Nanobody binders to a bacterial ATPase

The target is a bacterial ATPase, possibly a single domain of it. The site is a mostly helical surface with adjoining loops, where hydrophobic side chains lie among charged ones.

Target sequence: MSHVIALMEKEAGLGYRLAGVDVRETPTPGEMGRQAMSLSRDPGVRLVILDEEIFRGLPEALQRTLEESRSPLYVPVPSLPLRKGAPRPEEYVARLIRRAVGYQIRIRR

Starting nanobody (VHH): QVQLQESGGGLVQAGGSLRLSCAASGSTDKFYLMGWYRQAPGKQREFVAISDGEEPFYAGSVKGRFTISRDNAKNTVYLQMNSLEPEDTAVYYCNVLEGDDYYWGQGTQVTVSA

Predicted complex (target, then binder):
């Protein structure tokens, strides 16, 4: 899934890797911000999934700007799925990606 | 700890230009983002531009008019502001992100008169 990149710490990224998502390790808000900016310039990237806990460490004005982006779409997600009733990691990721793509389609003009 | 010193603000007529500077000291430069934000009276602070040393990223409202650049030898970031409009009037803040920490400058006033 070269069109989908996940930015998160190593352990959080394991389920995404199992689902075939390209994961870039971003253990801090600083590295996440740097990667997010780099990805904003990559025409092949359509969706960037971000670990919400690390994302909240960015300046709020930058968070708002990234959340408003349409290409790529930046989607903060909870770091870990809740245990009870949680699907397998690959299923969770596939549903998340499908939902995010559907959202992008609905808000495009 | 990082200390930030902004300069270059002032009063300018619409259509004019200003260049802001922000010198950072005391940083170790790992995973280092430097950028500019602004806050008009009564509004939330908003993002303007950010540089990771390679490719800059701009807010839509300033794209094409503002240019961010860095001098890594001096640990200094600049914001060249062209075609200024009254809506650009704000206090402009330099920001540095290192790992888990943010550092804000004191701000420099930019006022654009009609």
């Amino acid at each position: 899934m070269s069109h989908v990149i996940a930015l998160m710490e190593k352990e959080a990224g394991l389920g995404y890797r199992l689902a075939g998502v390209d994961v870039r390790e971003t253990p801090t808000p600083g590295e996440m911000g740097r990667q997010a900016m780099s990805l904003s310039r990559d025409p092949g990237v359509r969706l960037v999934i971000l670990d919400e806990e690390i994302f909240r460490g960015l300046p709020e004005a930058l968070q708002r700007t990234l959340e408003e982006s349409r290409s790529p779409l930046y989607v903060p997600v909870p770091s870990l799925p809740l245990r009870k009733g949680a699907p397998r990691p690959e299923e969770y990721v596939a549903r998340l990606i499908r939902r995010a793509v559907g959202y992008q389609i609905r808000i495009r003009r | 700890q990082v200390q930030l010193q902004e300069s270059g603000g002032g009063l300018v007529q619409a259509g004019g230009s200003l260049r802001l500077s922000c010198a950072a000291s005391g940083s170790t430069d790992k995973f280092y983002l430097m950028g500019w934000y602004r806050q008009a009276p009564g509004k939330q602070r908003e993002f303007v531009a950010i540089s990771d040393g390679e490719e800059p990223f701009y807010a839509g409202s300033v794209k094409g008019r503002f240019t961010i650049s860095r001098d890594n030898a001096k640990n200094t970031v600049y914001l060249q502001m062209n075609s200024l409009e009254p809506e650009d009037t704000a206090v402009y803040y330099c920001n540095v992100l290192e790992g888990d920490d943010y550092y804000w400058g004191q701000g420099t006033q930019v006022t654009v008169s009609a």

All structures and outcomes here are computed predictions, and none has been checked by experiment. Residues are numbered sequentially along each chain, without an antibody numbering scheme.

At the start, the binder's CDRs meet the target between Pro29 and Arg41, while its framework and parts of CDR2 and CDR3 cover the stretch from Pro59 to Thr65. Each mutant is made from, and compared with, the working design, meaning the best design so far.

Mutant 1. The short version for L33F: likely much worse binding. In CDR1, Leu33 rests against target Gly33 and Arg34, whereas the Phe33 version cannot be placed on the target with confidence. Glycine lets a neighbour come very close to the helix backbone, so there may be no room for a larger, rigid ring.

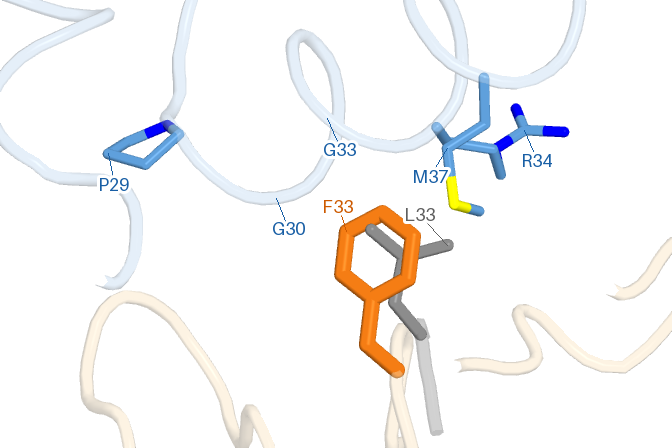
L33F beside target Pro29, Gly30, Gly33, Arg34 and Met37, with the old side chain in gray, the new one in orange and target residues in blue. Each close-up shows one of several predicted models, with close polar atoms joined by dashes; the discussion ignores those that don't recur across predictions.

Mutant 2. There is reason to expect that F57Y makes binding to the target much weaker. Phe57 of CDR2 lies against target Met37, Ser40 and Thr65, and with tyrosine no reliable binding arrangement emerges. The only addition is a hydroxyl, which may crowd this spot between the helices or be buried without a hydrogen-bond partner.

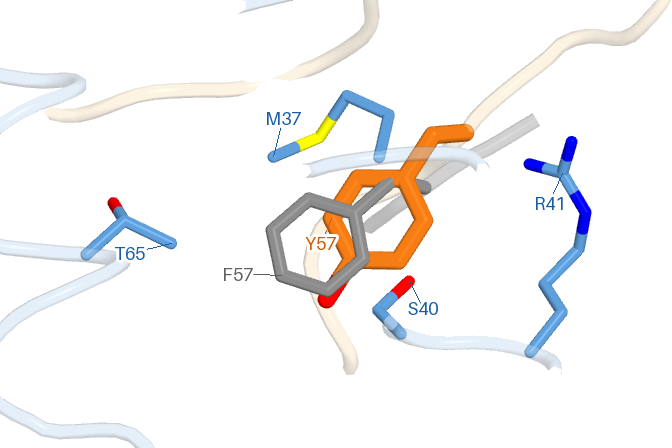
F57Y with target Met37, Ser40, Arg41 and Thr65.

Mutant 3. E55W+Y58E seems to diminish predicted affinity greatly. In CDR2, Glu55 forms a salt bridge with target Arg41, while Tyr58 has no steady contact with the target. The mutant's placement is uncertain. Losing the acid beside Arg41 is a plausible cause, but the effects of the two edits cannot be separated.

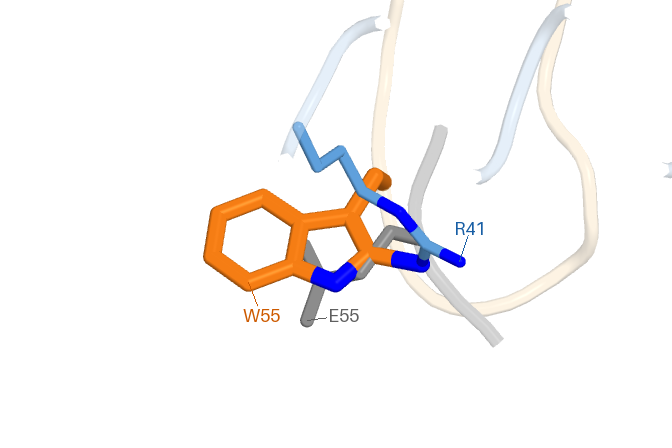
E55W next to target Arg41.

Mutant 4. Applied to this binder, F57Y+Y58F is predicted to be highly detrimental to binding the target. The packing of binder Phe57 against target Met37, Ser40 and Thr65 again gives way to a poorly defined complex. F57Y does this alone, and removing the hydroxyl from its CDR2 neighbour Tyr58 brings no rescue.

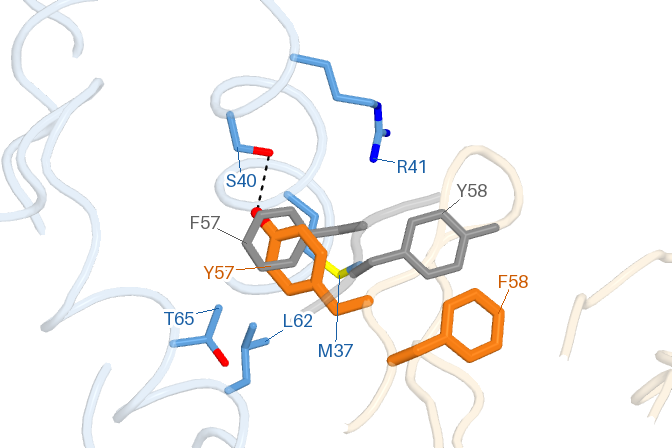
F57Y+Y58F near target Met37, Ser40, Arg41, Leu62 and Thr65.

Mutant 5. The short version for D52N: likely far worse binding. Asp52 of CDR2 sits against target Arg34, and the asparagine version has no dependable fit. The amide is almost the same size as the acid but is neutral, which suggests that negative charge beside the arginine matters.

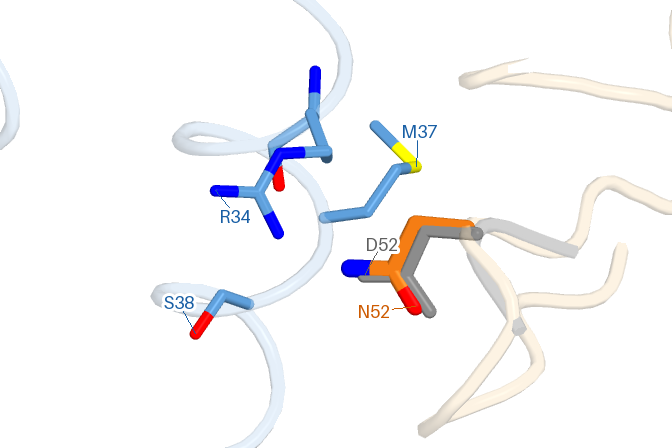
D52N laid onto the working design's pose, with target Arg34, Met37 and Ser38.

Mutant 6. There is reason to expect that N95K makes binding far weaker. Asn95, at the base of CDR3, only grazes target Pro59, yet with lysine the model no longer settles on a complex. So light a contact explains little, though a long, charged side chain may be hard to accommodate beside the proline.

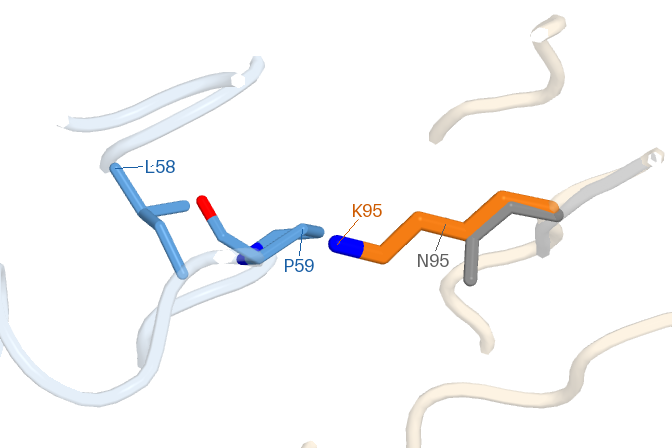
N95K overlaid on the working design's pose, near target Leu58 and Pro59.

Mutant 7. P56T seems to enhance predicted affinity. Pro56 of CDR2 just brushes target Arg41, and Thr56 makes similarly light contact with Met37 and Arg41. The clearer change is next door, where binder Glu55 gains packing against target Met37 and Ser38. Releasing proline's backbone constraint may let the loop settle against the helix. P56T enters the working design.

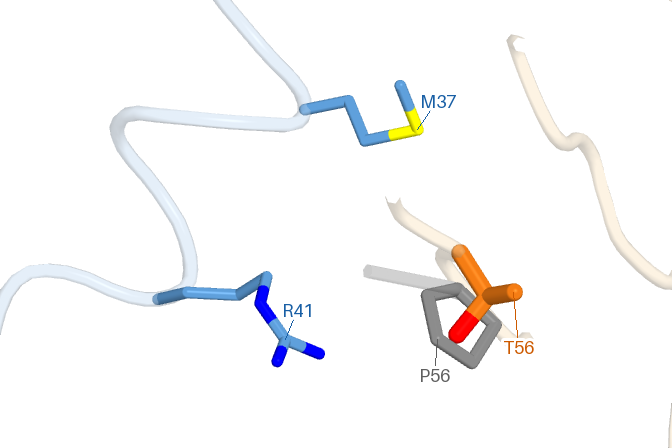
P56T with target Met37 and Arg41.

Mutant 8. Applied to this binder, Y102F is predicted to be very detrimental to binding. Tyr102 of CDR3 leans on target Pro59, and without its hydroxyl the binder's position becomes uncertain. Phenylalanine should allow similar packing, so that contact does not explain the loss. A polar group may be preferred beside this target loop.

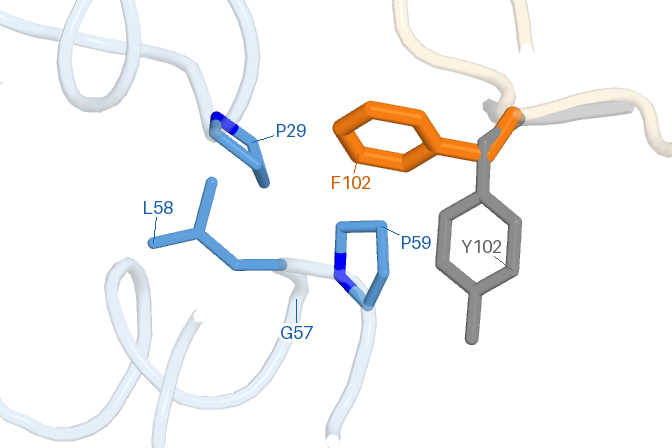
Y102F placed on the working design's pose, with target Pro29, Gly57, Leu58 and Pro59.

Mutant 9. The short version for D100N: likely worse binding. This CDR3 position only skims target Thr28 and Pro29, as either aspartate or asparagine. The losses appear in CDR2, where Glu55 parts from target Met37 and Phe57 loses a contact that the working design makes with target Leu66. The local contacts do not show how the effect travels there.

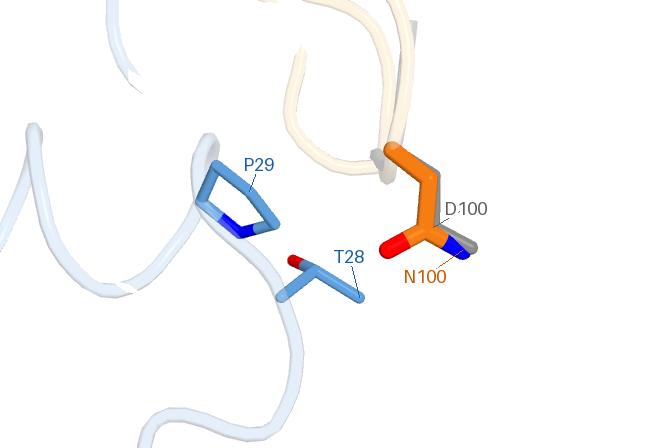
D100N beside target Thr28 and Pro29.

Mutant 10. There is reason to expect that E55D+Y102N makes binding to the target stronger. In CDR2, Glu55 lies along target Met37, Ser38 and Arg41, while the shorter Asp55 keeps Met37 and forms a salt bridge with Arg41. In CDR3, Asn102 retains the tyrosine's contact with target Pro59 and adds a hydrogen bond to the backbone of Gly57. Either polar interaction could account for the gain, and neither edit is tested alone. Both are carried forward.

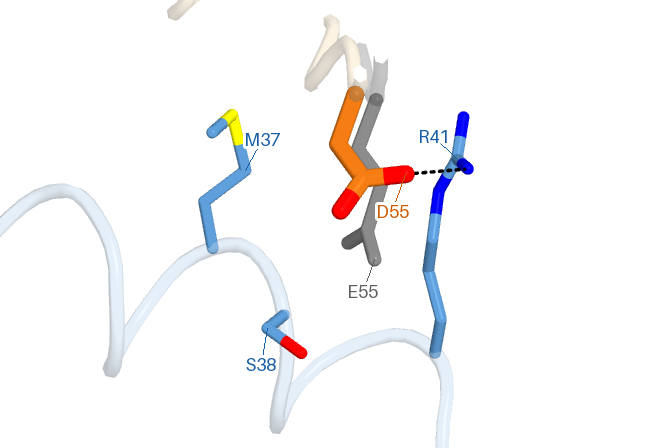
E55D with target Met37, Ser38 and Arg41.

Mutant 11. D52S seems to diminish modelled affinity sharply. In the working design, binder Asp52 touches target Arg34 and Met37 and forms a salt bridge with the arginine. Serine keeps the packing but loses the bridge. In the framework, Tyr37 also loses target Pro59 and Ala61, and Gln44 loses Arg64. Taken with D52N, this suggests that the charge pair helps seat the whole binder.

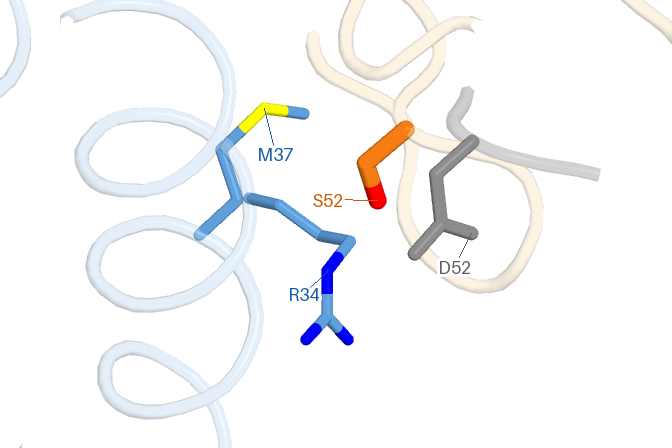
D52S next to target Arg34 and Met37.

Mutant 12. Applied to this binder, L97P is predicted to be severely detrimental to binding. Leu97 of CDR3 covers target Pro29 and Gly30, and the proline version yields no trustworthy complex. Proline has less reach and no backbone NH, so it may both remove that packing and distort the loop that hydrogen-bonds to target Gly30 through binder Gly99.

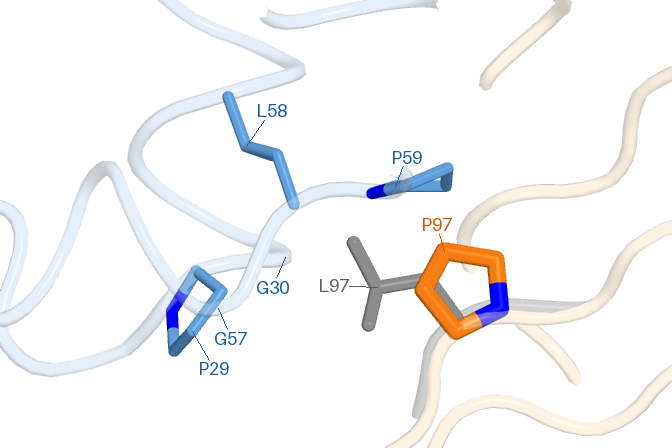
L97P laid onto the working design's pose, with target Pro29, Gly30, Gly57, Leu58 and Pro59.

Mutant 13. The short version for L33W+T56S: likely much worse binding. Binder Leu33 fits against target Gly33 and Arg34, and the backbone of Thr56 now hydrogen-bonds to target Arg41. The mutant cannot be positioned reliably. Serine could keep a backbone bond, and L33F already hints at limited room, so tryptophan's bulk is the likelier cause, though it is not isolated here.

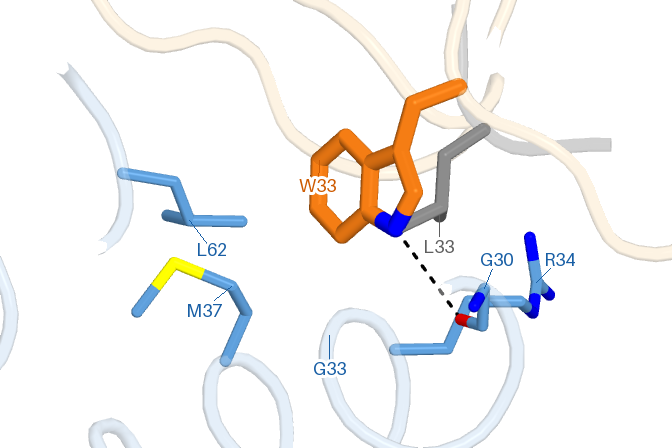
L33W among target Gly30, Gly33, Arg34, Met37 and Leu62.

Mutant 14. There is reason to expect that F57L makes binding stronger. At this stage binder Phe57 reaches target Met37, Ser40, Leu62 and Leu66, whereas leucine keeps only Met37, so the contacts alone do not explain the gain. Together with F57Y, the result suggests a tight space that takes a smaller nonpolar side chain with less strain. F57L joins the working design.

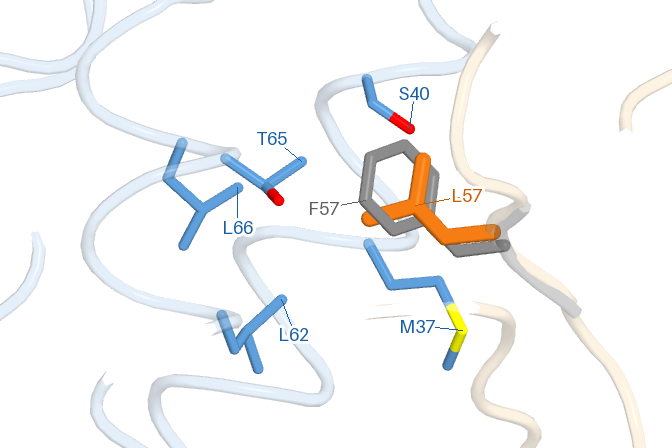
F57L with target Met37, Ser40, Leu62, Thr65 and Leu66.

Mutant 15. F31D seems to leave predicted affinity intact. Phe31 of CDR1 rests on target Glu31, and aspartate trades that contact for a salt bridge with target Arg34. The new charge pair may roughly offset the lost packing. The working design keeps Phe31.

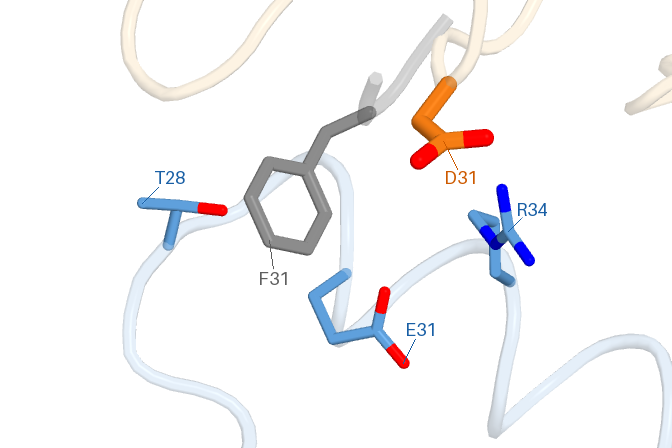
F31D near target Thr28, Glu31 and Arg34.

Mutant 16. Applied to this binder, D100S is predicted to be about neutral for binding the target. Asp100 of CDR3 has only glancing contact with target Thr28 and Pro29, while serine packs against Pro29. The charge therefore appears dispensable here, and its loss alone is a poor explanation for D100N, although that edit is made on an earlier design. Asp100 stays.

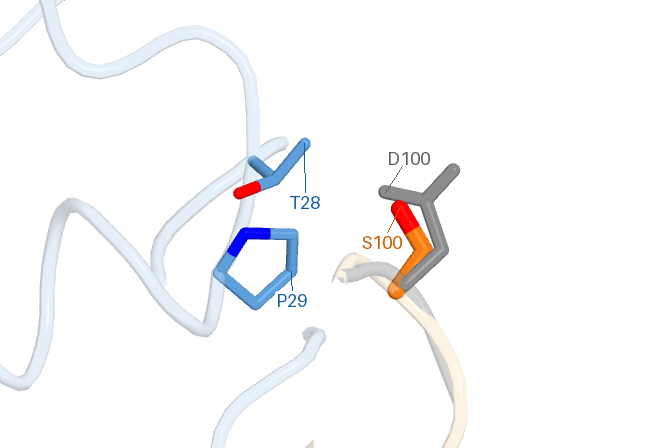
D100S beside target Thr28 and Pro29.

The best design overall carries E55D+P56T+F57L+Y102N. It is predicted to bind far better than the starting nanobody, and its interface is modelled with confidence.

Final sequence: QVQLQESGGGLVQAGGSLRLSCAASGSTDKFYLMGWYRQAPGKQREFVAISDGEDTLYAGSVKGRFTISRDNAKNTVYLQMNSLEPEDTAVYYCNVLEGDDNYWGQGTQVTVSA

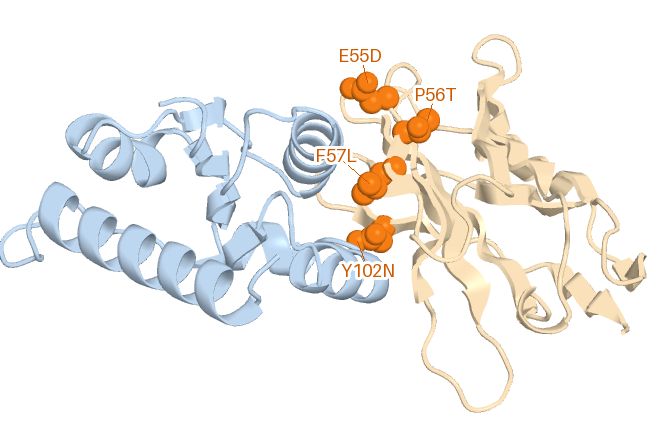
The whole final complex, with the target in pale blue, the binder in pale orange and the side chains that differ from the start as orange spheres.

Against this target, the predictions favor acidic CDR2 residues facing the arginines, with binder Asp52 at target Arg34 and Asp55 at Arg41. The case is clearest at binder position 52, where both neutral replacements fare badly. Beside these acids, they favor threonine over proline at 56 and leucine over an aromatic ring at 57, against target Met37.

They also favor keeping binder Leu33 against target Gly33 and Leu97 against Pro29 and Gly30, next to the backbone hydrogen bond from Gly99. Binder position 102 appears to suit a polar group, with asparagine reaching the backbone of target Gly57, though its benefit is seen only together with E55D. Framework Tyr37, Gln44, Arg45, Phe47 and Trp104 cover the target from Pro59 to Thr65 and remain untested by edits. Binder positions 31 and 100 tolerate aspartate and serine respectively.

The predictions argue against aromatic bulk at binder position 33, loss of the charge at 52, tyrosine at 57, lysine at 95, proline at 97, asparagine at 100 and phenylalanine at 102.